Ribosome-binding factor A is a small bacterial protein that helps the small ribosomal subunit mature, and the version targeted here comes from a gammaproteobacterium. The site is a stretch of beta sheet with its neighbouring helices and loops, and the binder is a nanobody.

Target sequence: MPKEFGRHERIAGSVQRGLAQLLSSEVNDPRVAGLTVTEVRVSSDCRHANVFVTKMTKATDQDIEDILEGIGRASGFLRSRLAKAMDLRRCPELHFEYDYNVQRASDLTALIDSVQPAEPESDG

Starting nanobody: QVQLQESGGGLVQAGGSLRLSCAASGRTLRDFNSGWFRKAPGKEREFVAAITRFGSNAYYADSVKGRFAFSRDNAKNTVYLQMNSLKPEDTAVYYCVARDQRGGVISEPDSYNYWGQGTQVTVSS

A model of the two together, with the target as the first chain:
Amino acid sequence: MPKEFGRHERIAGSVQRGLAQLLSSEVNDPRVAGLTVTEVRVSSDCRHANVFVTKMTKATDQDIEDILEGIGRASGFLRSRLAKAMDLRRCPELHFEYDYNVQRASDLTALIDSVQPAEPESDG
Amino acid sequence: QVQLQESGGGLVQAGGSLRLSCAASGRTLRDFNSGWFRKAPGKEREFVAAITRFGSNAYYADSVKGRFAFSRDNAKNTVYLQMNSLKPEDTAVYYCVARDQRGGVISEPDSYNYWGQGTQVTVSS
């Protein structure tokens, strides 16, 4: 397999793990509290990363606007910390999007659980 | 569906300014990631700027950072690209783009499913 084919996927994994750690331990903005990184996609030239985030609780449109404002303000800090932690010559620029699919899937799961006796297995 | 209409292109001297507009019809741009790409002769389509849905901060290509400013006016269902300190290498057709689906990286043209017709910007020396 060519090196370039898999490089952006490796960087995406490293960014996802690094952001999960940083968001849990180093960002103080209450609007960003409780965010989960659900996916990271990195461009083929490795210069840009789309970072999908969600809260595990219901969020209104206003909540989502506040979340994206807060994490947008932190993006320079987060990119700087990632570059250090990952020892990258060039860390991708981070672009944050809210992941609506997790909230929709969570709503559907809650409906299914309300009609089923069996407890679902915990997801990691 | 959404239709995008660019305007504001033209001929300008180096160091000058232009403001591009992109009016949307059919649906509100609040529901979309939106942005600008450009294509110069002999070059591939190049990312210029974008904003994510509900986001308040725009993202810029390194080549335009500090010179271009993206803004959104929800009341007019319009986005703008203020282009300052223009250089001859900014000469291109500028396209307004939008995406309403979870997709790829905002800097990649294939991640956008709605495109305007383009407006020509020509920067003379």

Every structure and effect here is computed, not measured, with a model predicting each complex and scoring its interface. Residues are numbered sequentially along each chain, not by an antibody scheme. Each mutant is built from and compared with the parent, the best design so far.

What does Tyr59Phe do in CDR2?

Prediction: A large loss. Tyr59 rests against target His95 and hydrogen-bonds to the backbone of target Phe96. Phenylalanine keeps the ring but lacks the hydroxyl, which suggests that this bond matters, although the mutant cannot be placed reliably on the target.

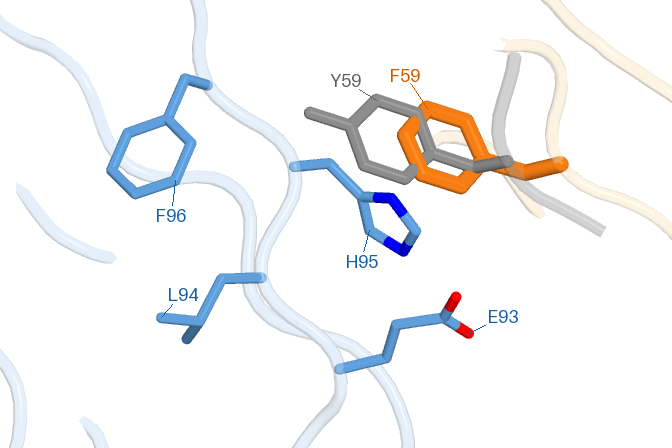
Tyr59Phe near target His95 and Phe96, with the old side chain gray, the new one orange and target residues blue. The close-ups each come from a single predicted structure, whose polar contacts are dashed; the text goes by what most predictions agree on, which may be fewer bonds.

How does Val105Ser fare in CDR3?

Prediction: It badly underperforms in silico. Val105 nestles against target Arg41, Val42, Ser43 and His48. The mutant has no dependable pose, perhaps because small, polar serine cannot cover that patch.

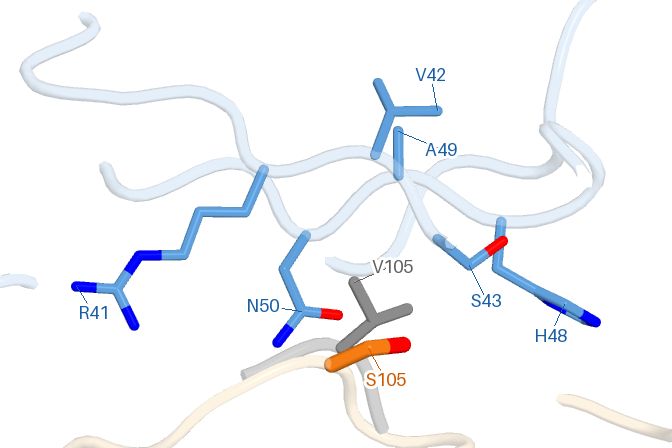
Val105Ser beside target Arg41, Val42, Ser43 and His48.

What about Asn57Lys in CDR2?

Prediction: Essentially no change, so the parent stays. Asn57 only grazes target Glu69, whereas lysine reaches target Gly72 and Ser75 and hydrogen-bonds to both. The new contacts bring no evident benefit.

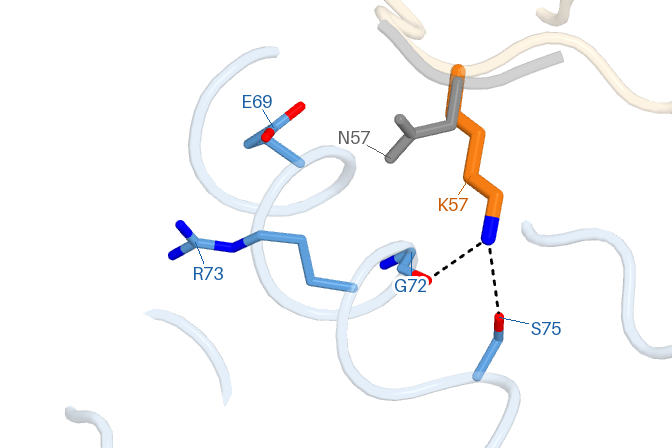
Asn57Lys with target Glu69, Gly72 and Ser75.

What happens when Asn33Ala in CDR1 joins Arg99Lys in CDR3?

Prediction: The pair is far inferior by the score. Both original residues engage target Glu97, Asn33 through a hydrogen bond and Arg99 through a salt bridge. Alanine cannot make that side-chain bond, and lysine presents its charge differently. No reliable complex emerges, and neither substitution can be blamed alone.

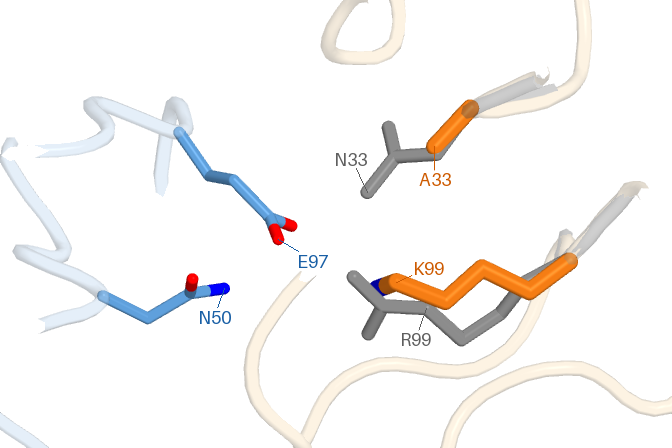
Asn33Ala and Arg99Lys, overlaid on the parent's pose, near target Asn50 and Glu97.

How do Arg53Asn in CDR2 and Gly104Tyr in CDR3 do together?

Prediction: They bring a large loss. In the parent, Arg53 leans on target Tyr100, and the Gly104 backbone hydrogen-bonds to target Asn50. A bulky ring may not fit where glycine sits, but the mutant's placement is uncertain and either change could be responsible.

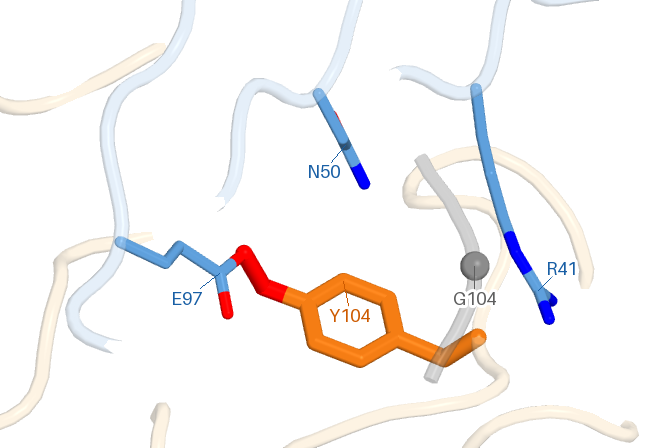
Gly104Tyr with target Arg41, Asn50 and Glu97.

What does Tyr59Met do?

Prediction: This mutant underperforms by a wide margin in silico. Methionine offers neither a ring for target His95 nor a hydroxyl for the target Phe96 backbone, which may be why no trustworthy pose appears.

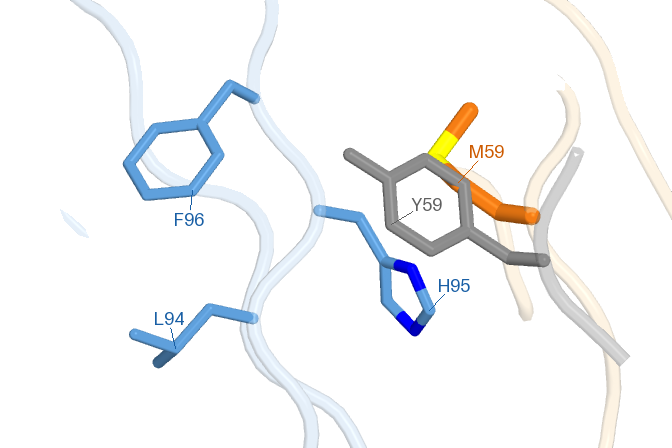
Tyr59Met beside target Leu94, His95 and Phe96.

What follows from Ser56Val in CDR2?

Prediction: A gain, and this mutant becomes the parent. Serine hardly reaches target Glu69, while valine lies against both Glu65 and Glu69 on the target helix. Glutamate has a nonpolar stem beneath its charged tip, and valine's methyl groups plausibly cover these stems.

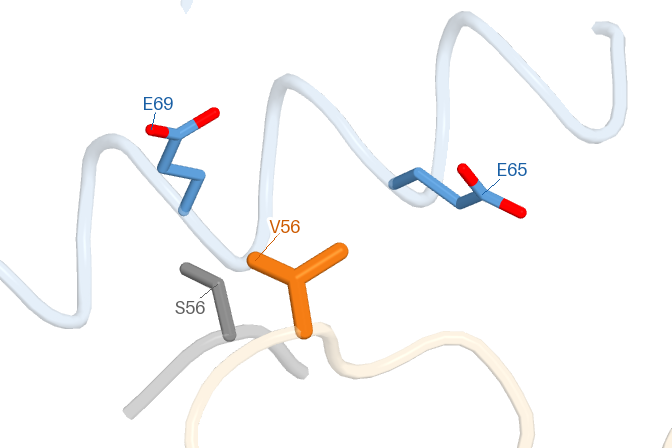
Ser56Val with target Glu65 and Glu69.

How does the charge reversal Arg102Asp play out in CDR3?

Prediction: It is inferior by the score. Arg102 lies against target Phe52 and forms salt bridges with target Glu39 and Asp99. Aspartate merely brushes target Asn101, and the backbone bond from binder Gly103 to target Arg41 also disappears. A short, negative side chain seems poorly suited to this pair of acids.

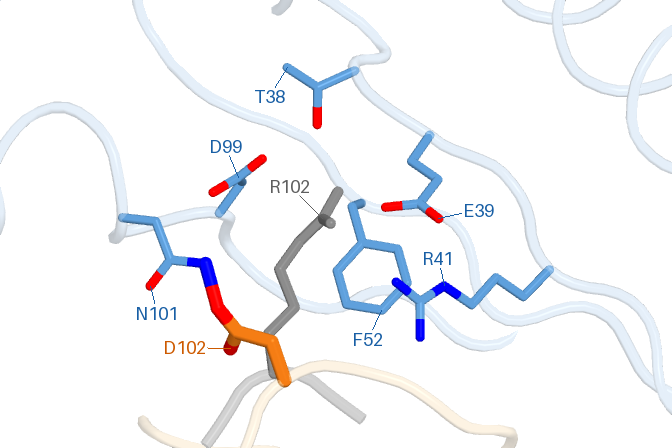
Arg102Asp among target Glu39, Arg41, Phe52, Asp99 and Asn101.

What about Gly103Ala with Val105Thr, both in CDR3?

Prediction: The combination underperforms in silico. Ala103 loses glycine's backbone hydrogen bond to target Arg41. Thr105 still touches target Arg41, Val42 and Ser43 but no longer His48, and binder Arg102 loses its packing against target Asp99. A less flexible loop or a more polar position 105 could each contribute.

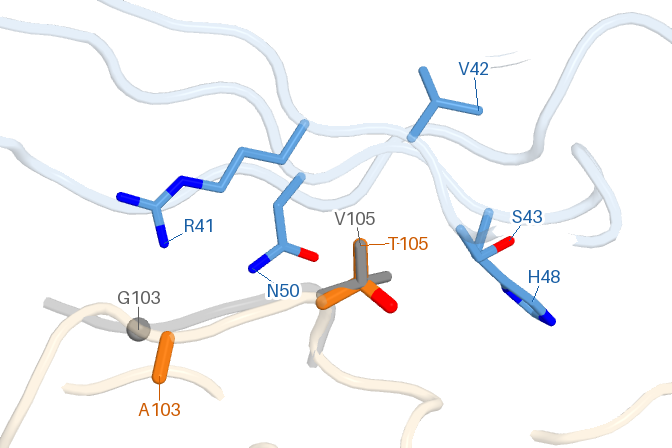
Gly103Ala and Val105Thr near target Arg41, Val42, Ser43 and His48.

What is the effect of Arg53Asp?

Prediction: A loss. Arg53 only skims target Tyr100 in this parent. Aspartate makes more contact, touching target Leu68 and Glu97 and hydrogen-bonding to the target Tyr98 backbone, but its negative charge beside Glu97 may outweigh all that. Elsewhere, binder Val56 picks up target Leu68, while binder Arg102 loses packing against target Glu39.

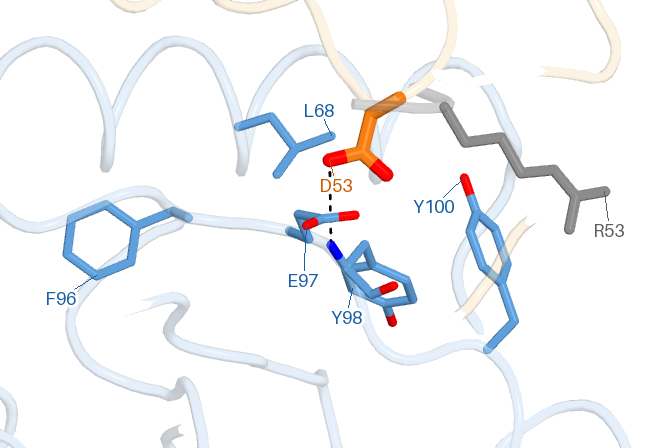
Arg53Asp with target Leu68, Glu97, Tyr98 and Tyr100.

How does Phe54Leu fare in CDR2?

Prediction: It outperforms the parent in silico and is carried forward. Phenylalanine contacts target Asp61 and Ile64. Leucine keeps both and adds target Glu65 and Tyr100, while the backbone of binder Arg53 gains a hydrogen bond to that tyrosine. The smaller, branched side chain may settle against these helices more easily than a flat ring.

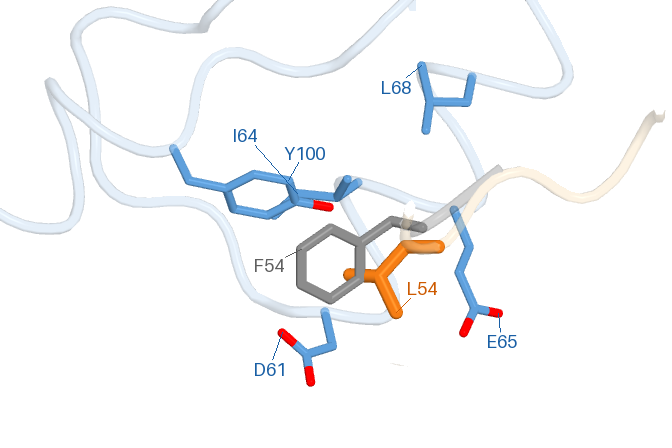
Phe54Leu among target Asp61, Ile64, Glu65 and Tyr100.

What does Tyr59Arg do to this parent?

Prediction: A large loss. With no credible pose, it is unclear what replaces tyrosine's contacts with target His95 and Phe96. Arginine can donate hydrogen bonds, so the position probably calls for tyrosine's particular geometry, a hydroxyl held in place by a rigid ring.

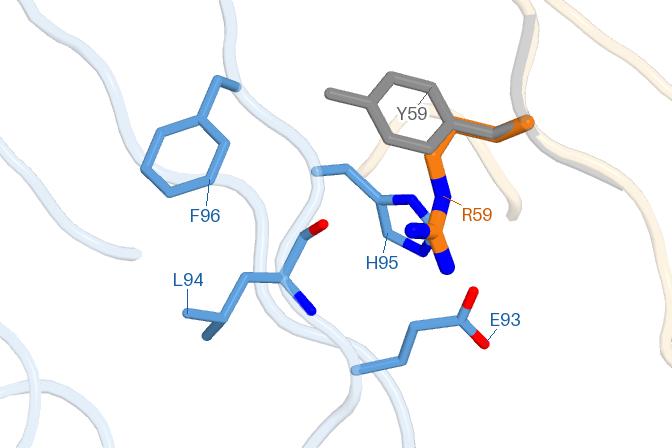
Tyr59Arg, overlaid on the parent's pose, near target Glu93, His95 and Phe96.

What comes of pairing Thr52Val in CDR2 with Ile106Leu in CDR3?

Prediction: The pair is superior by the score, and both substitutions enter the parent. Val52 gives up threonine's hydrogen bond to the target Phe96 backbone, but keeps contact with target Glu97 and adds the nonpolar target Leu68. Leu106, like isoleucine, touches target His95 and bonds through its backbone to target Asn50. Binder Ser107 also gains a hydrogen bond to target His48. The credit cannot be split between the two changes.

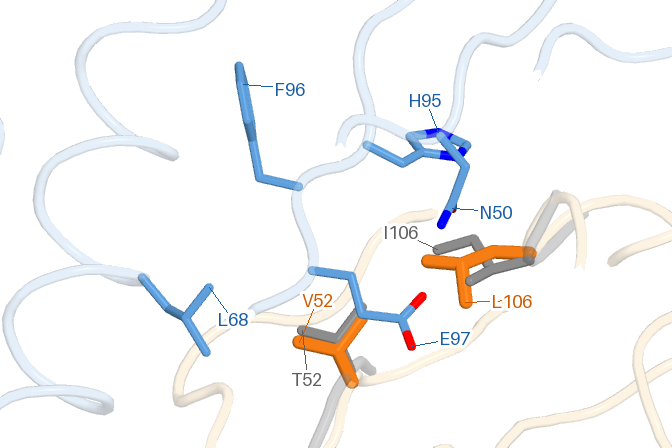
Thr52Val and Ile106Leu with target Asn50, Leu68, His95, Phe96 and Glu97.

How does Val105Ile compare?

Prediction: It is about level with the parent and is not kept. Isoleucine retains valine's contacts with target Arg41, Val42 and Ser43 and adds Asn50, while binder Phe47 meets target His95. Possibly offsetting this, binder Arg102 loses packing against target Glu39, and binder Gly103 loses its bond to target Arg41.

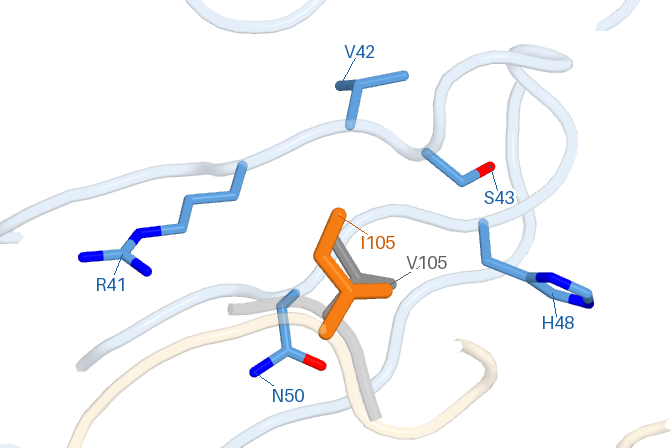
Val105Ile beside target Arg41, Val42, Ser43 and Asn50.

What happens with Val52Leu?

Prediction: It is far inferior by the score. Leucine touches target Leu68 and Glu97 just as valine does, but binder Leu54 leaves target Tyr100 and binder Ser107 loses its bond to target His48. Meanwhile, binder Arg53 gains a salt bridge to target Asp61 and a hydrogen bond to Tyr100. These mixed changes do not explain so large a drop, though the longer side chain may nudge the interface out of position.

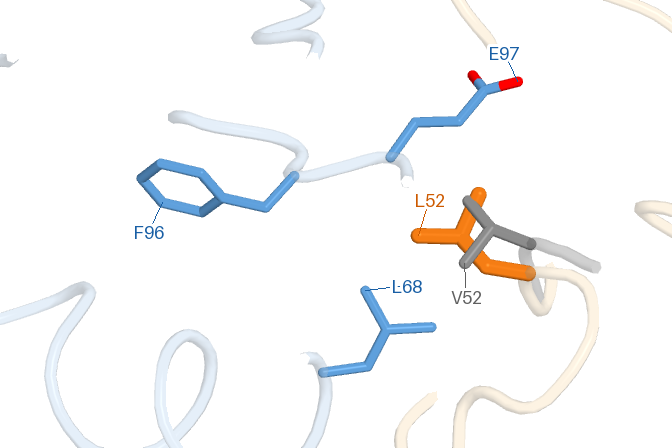
Val52Leu with target Leu68, Phe96 and Glu97.

And Val52Leu together with Ser107Arg in CDR3?

Prediction: A large loss relative to the parent. Arg107 keeps serine's hydrogen bond to target His48 and adds one to target His95, plus a salt bridge to target Glu93. Yet CDR2 loosens: Leu52, Leu54 and Val56 lose touch with target Leu68, Tyr100 and Glu69 respectively, and binder Tyr59 loses its bond to target Phe96. Val52Leu alone also gives a large predicted loss, making it the likelier cause.

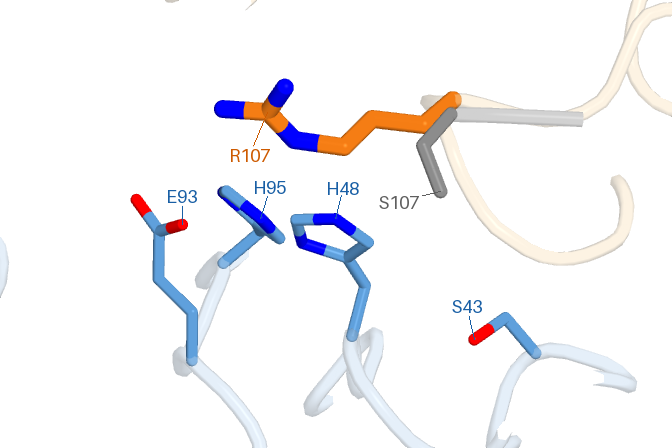
Ser107Arg near target His48, Glu93 and His95.

What do Arg30Leu in CDR1 and Leu54Pro in CDR2 do together?

Prediction: They underperform in silico. Arg30 forms salt bridges with target Asp61 and Glu65, whereas Leu30 makes no lasting contact. Pro54 keeps target Ile64 and gains Glu65 but loses Asp61 and Tyr100. Nearby, binder Val56 shifts from target Glu69 to Glu65. Lost charge pairing and proline's constrained backbone are both plausible causes.

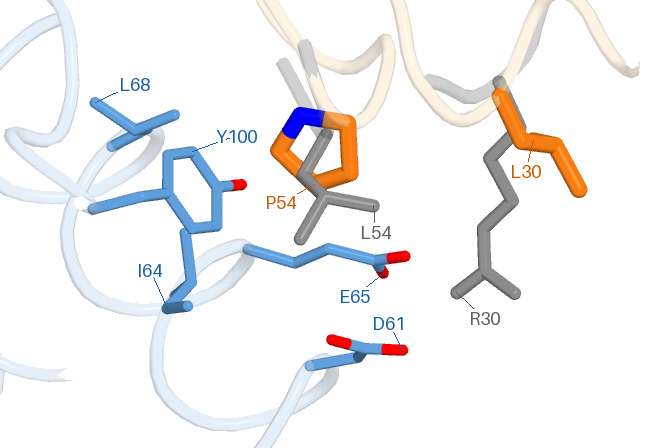
Arg30Leu and Leu54Pro with target Asp61, Ile64, Glu65 and Tyr100.

The best design overall carries Thr52Val, Phe54Leu, Ser56Val and Ile106Leu. It far outperforms the starting nanobody in silico, and its interface is predicted with confidence.

Final sequence: QVQLQESGGGLVQAGGSLRLSCAASGRTLRDFNSGWFRKAPGKEREFVAAIVRLGVNAYYADSVKGRFAFSRDNAKNTVYLQMNSLKPEDTAVYYCVARDQRGGVLSEPDSYNYWGQGTQVTVSS

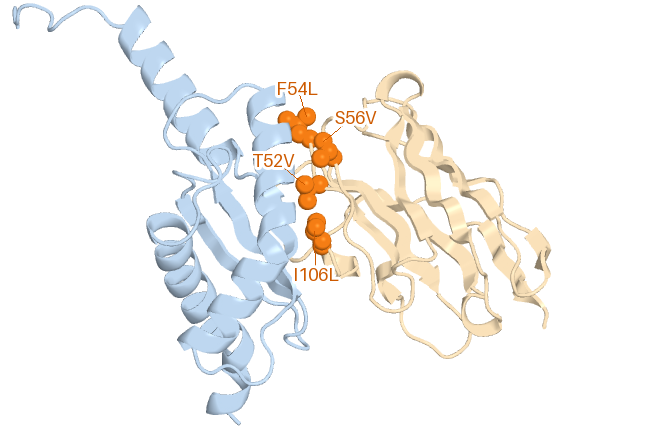
The whole final complex, with the target pale blue, the binder pale orange and side chains that differ from the start as orange spheres.

So what does this target want from a binder? Along its sheet, the predictions favor tyrosine at binder position 59, with its ring against target His95 and its hydroxyl on the Phe96 backbone. In CDR3 they favor Arg102 paired with target Glu39 and Asp99, and a branched, nonpolar valine or isoleucine at 105. The binder's glycines at 103 and 104, along with Arg30, Asn33 and Arg99, look worth keeping, although that evidence comes only from double mutants.

Toward the target's helices, the predictions favor compact nonpolar side chains in CDR2: leucine at 54, valine at 56 and valine at 52, the last introduced together with Leu106. They argue against replacing the binder's Tyr59, and against serine at 105, aspartate at 53 or 102, and leucine at 52, where a single extra carbon brings a large predicted loss.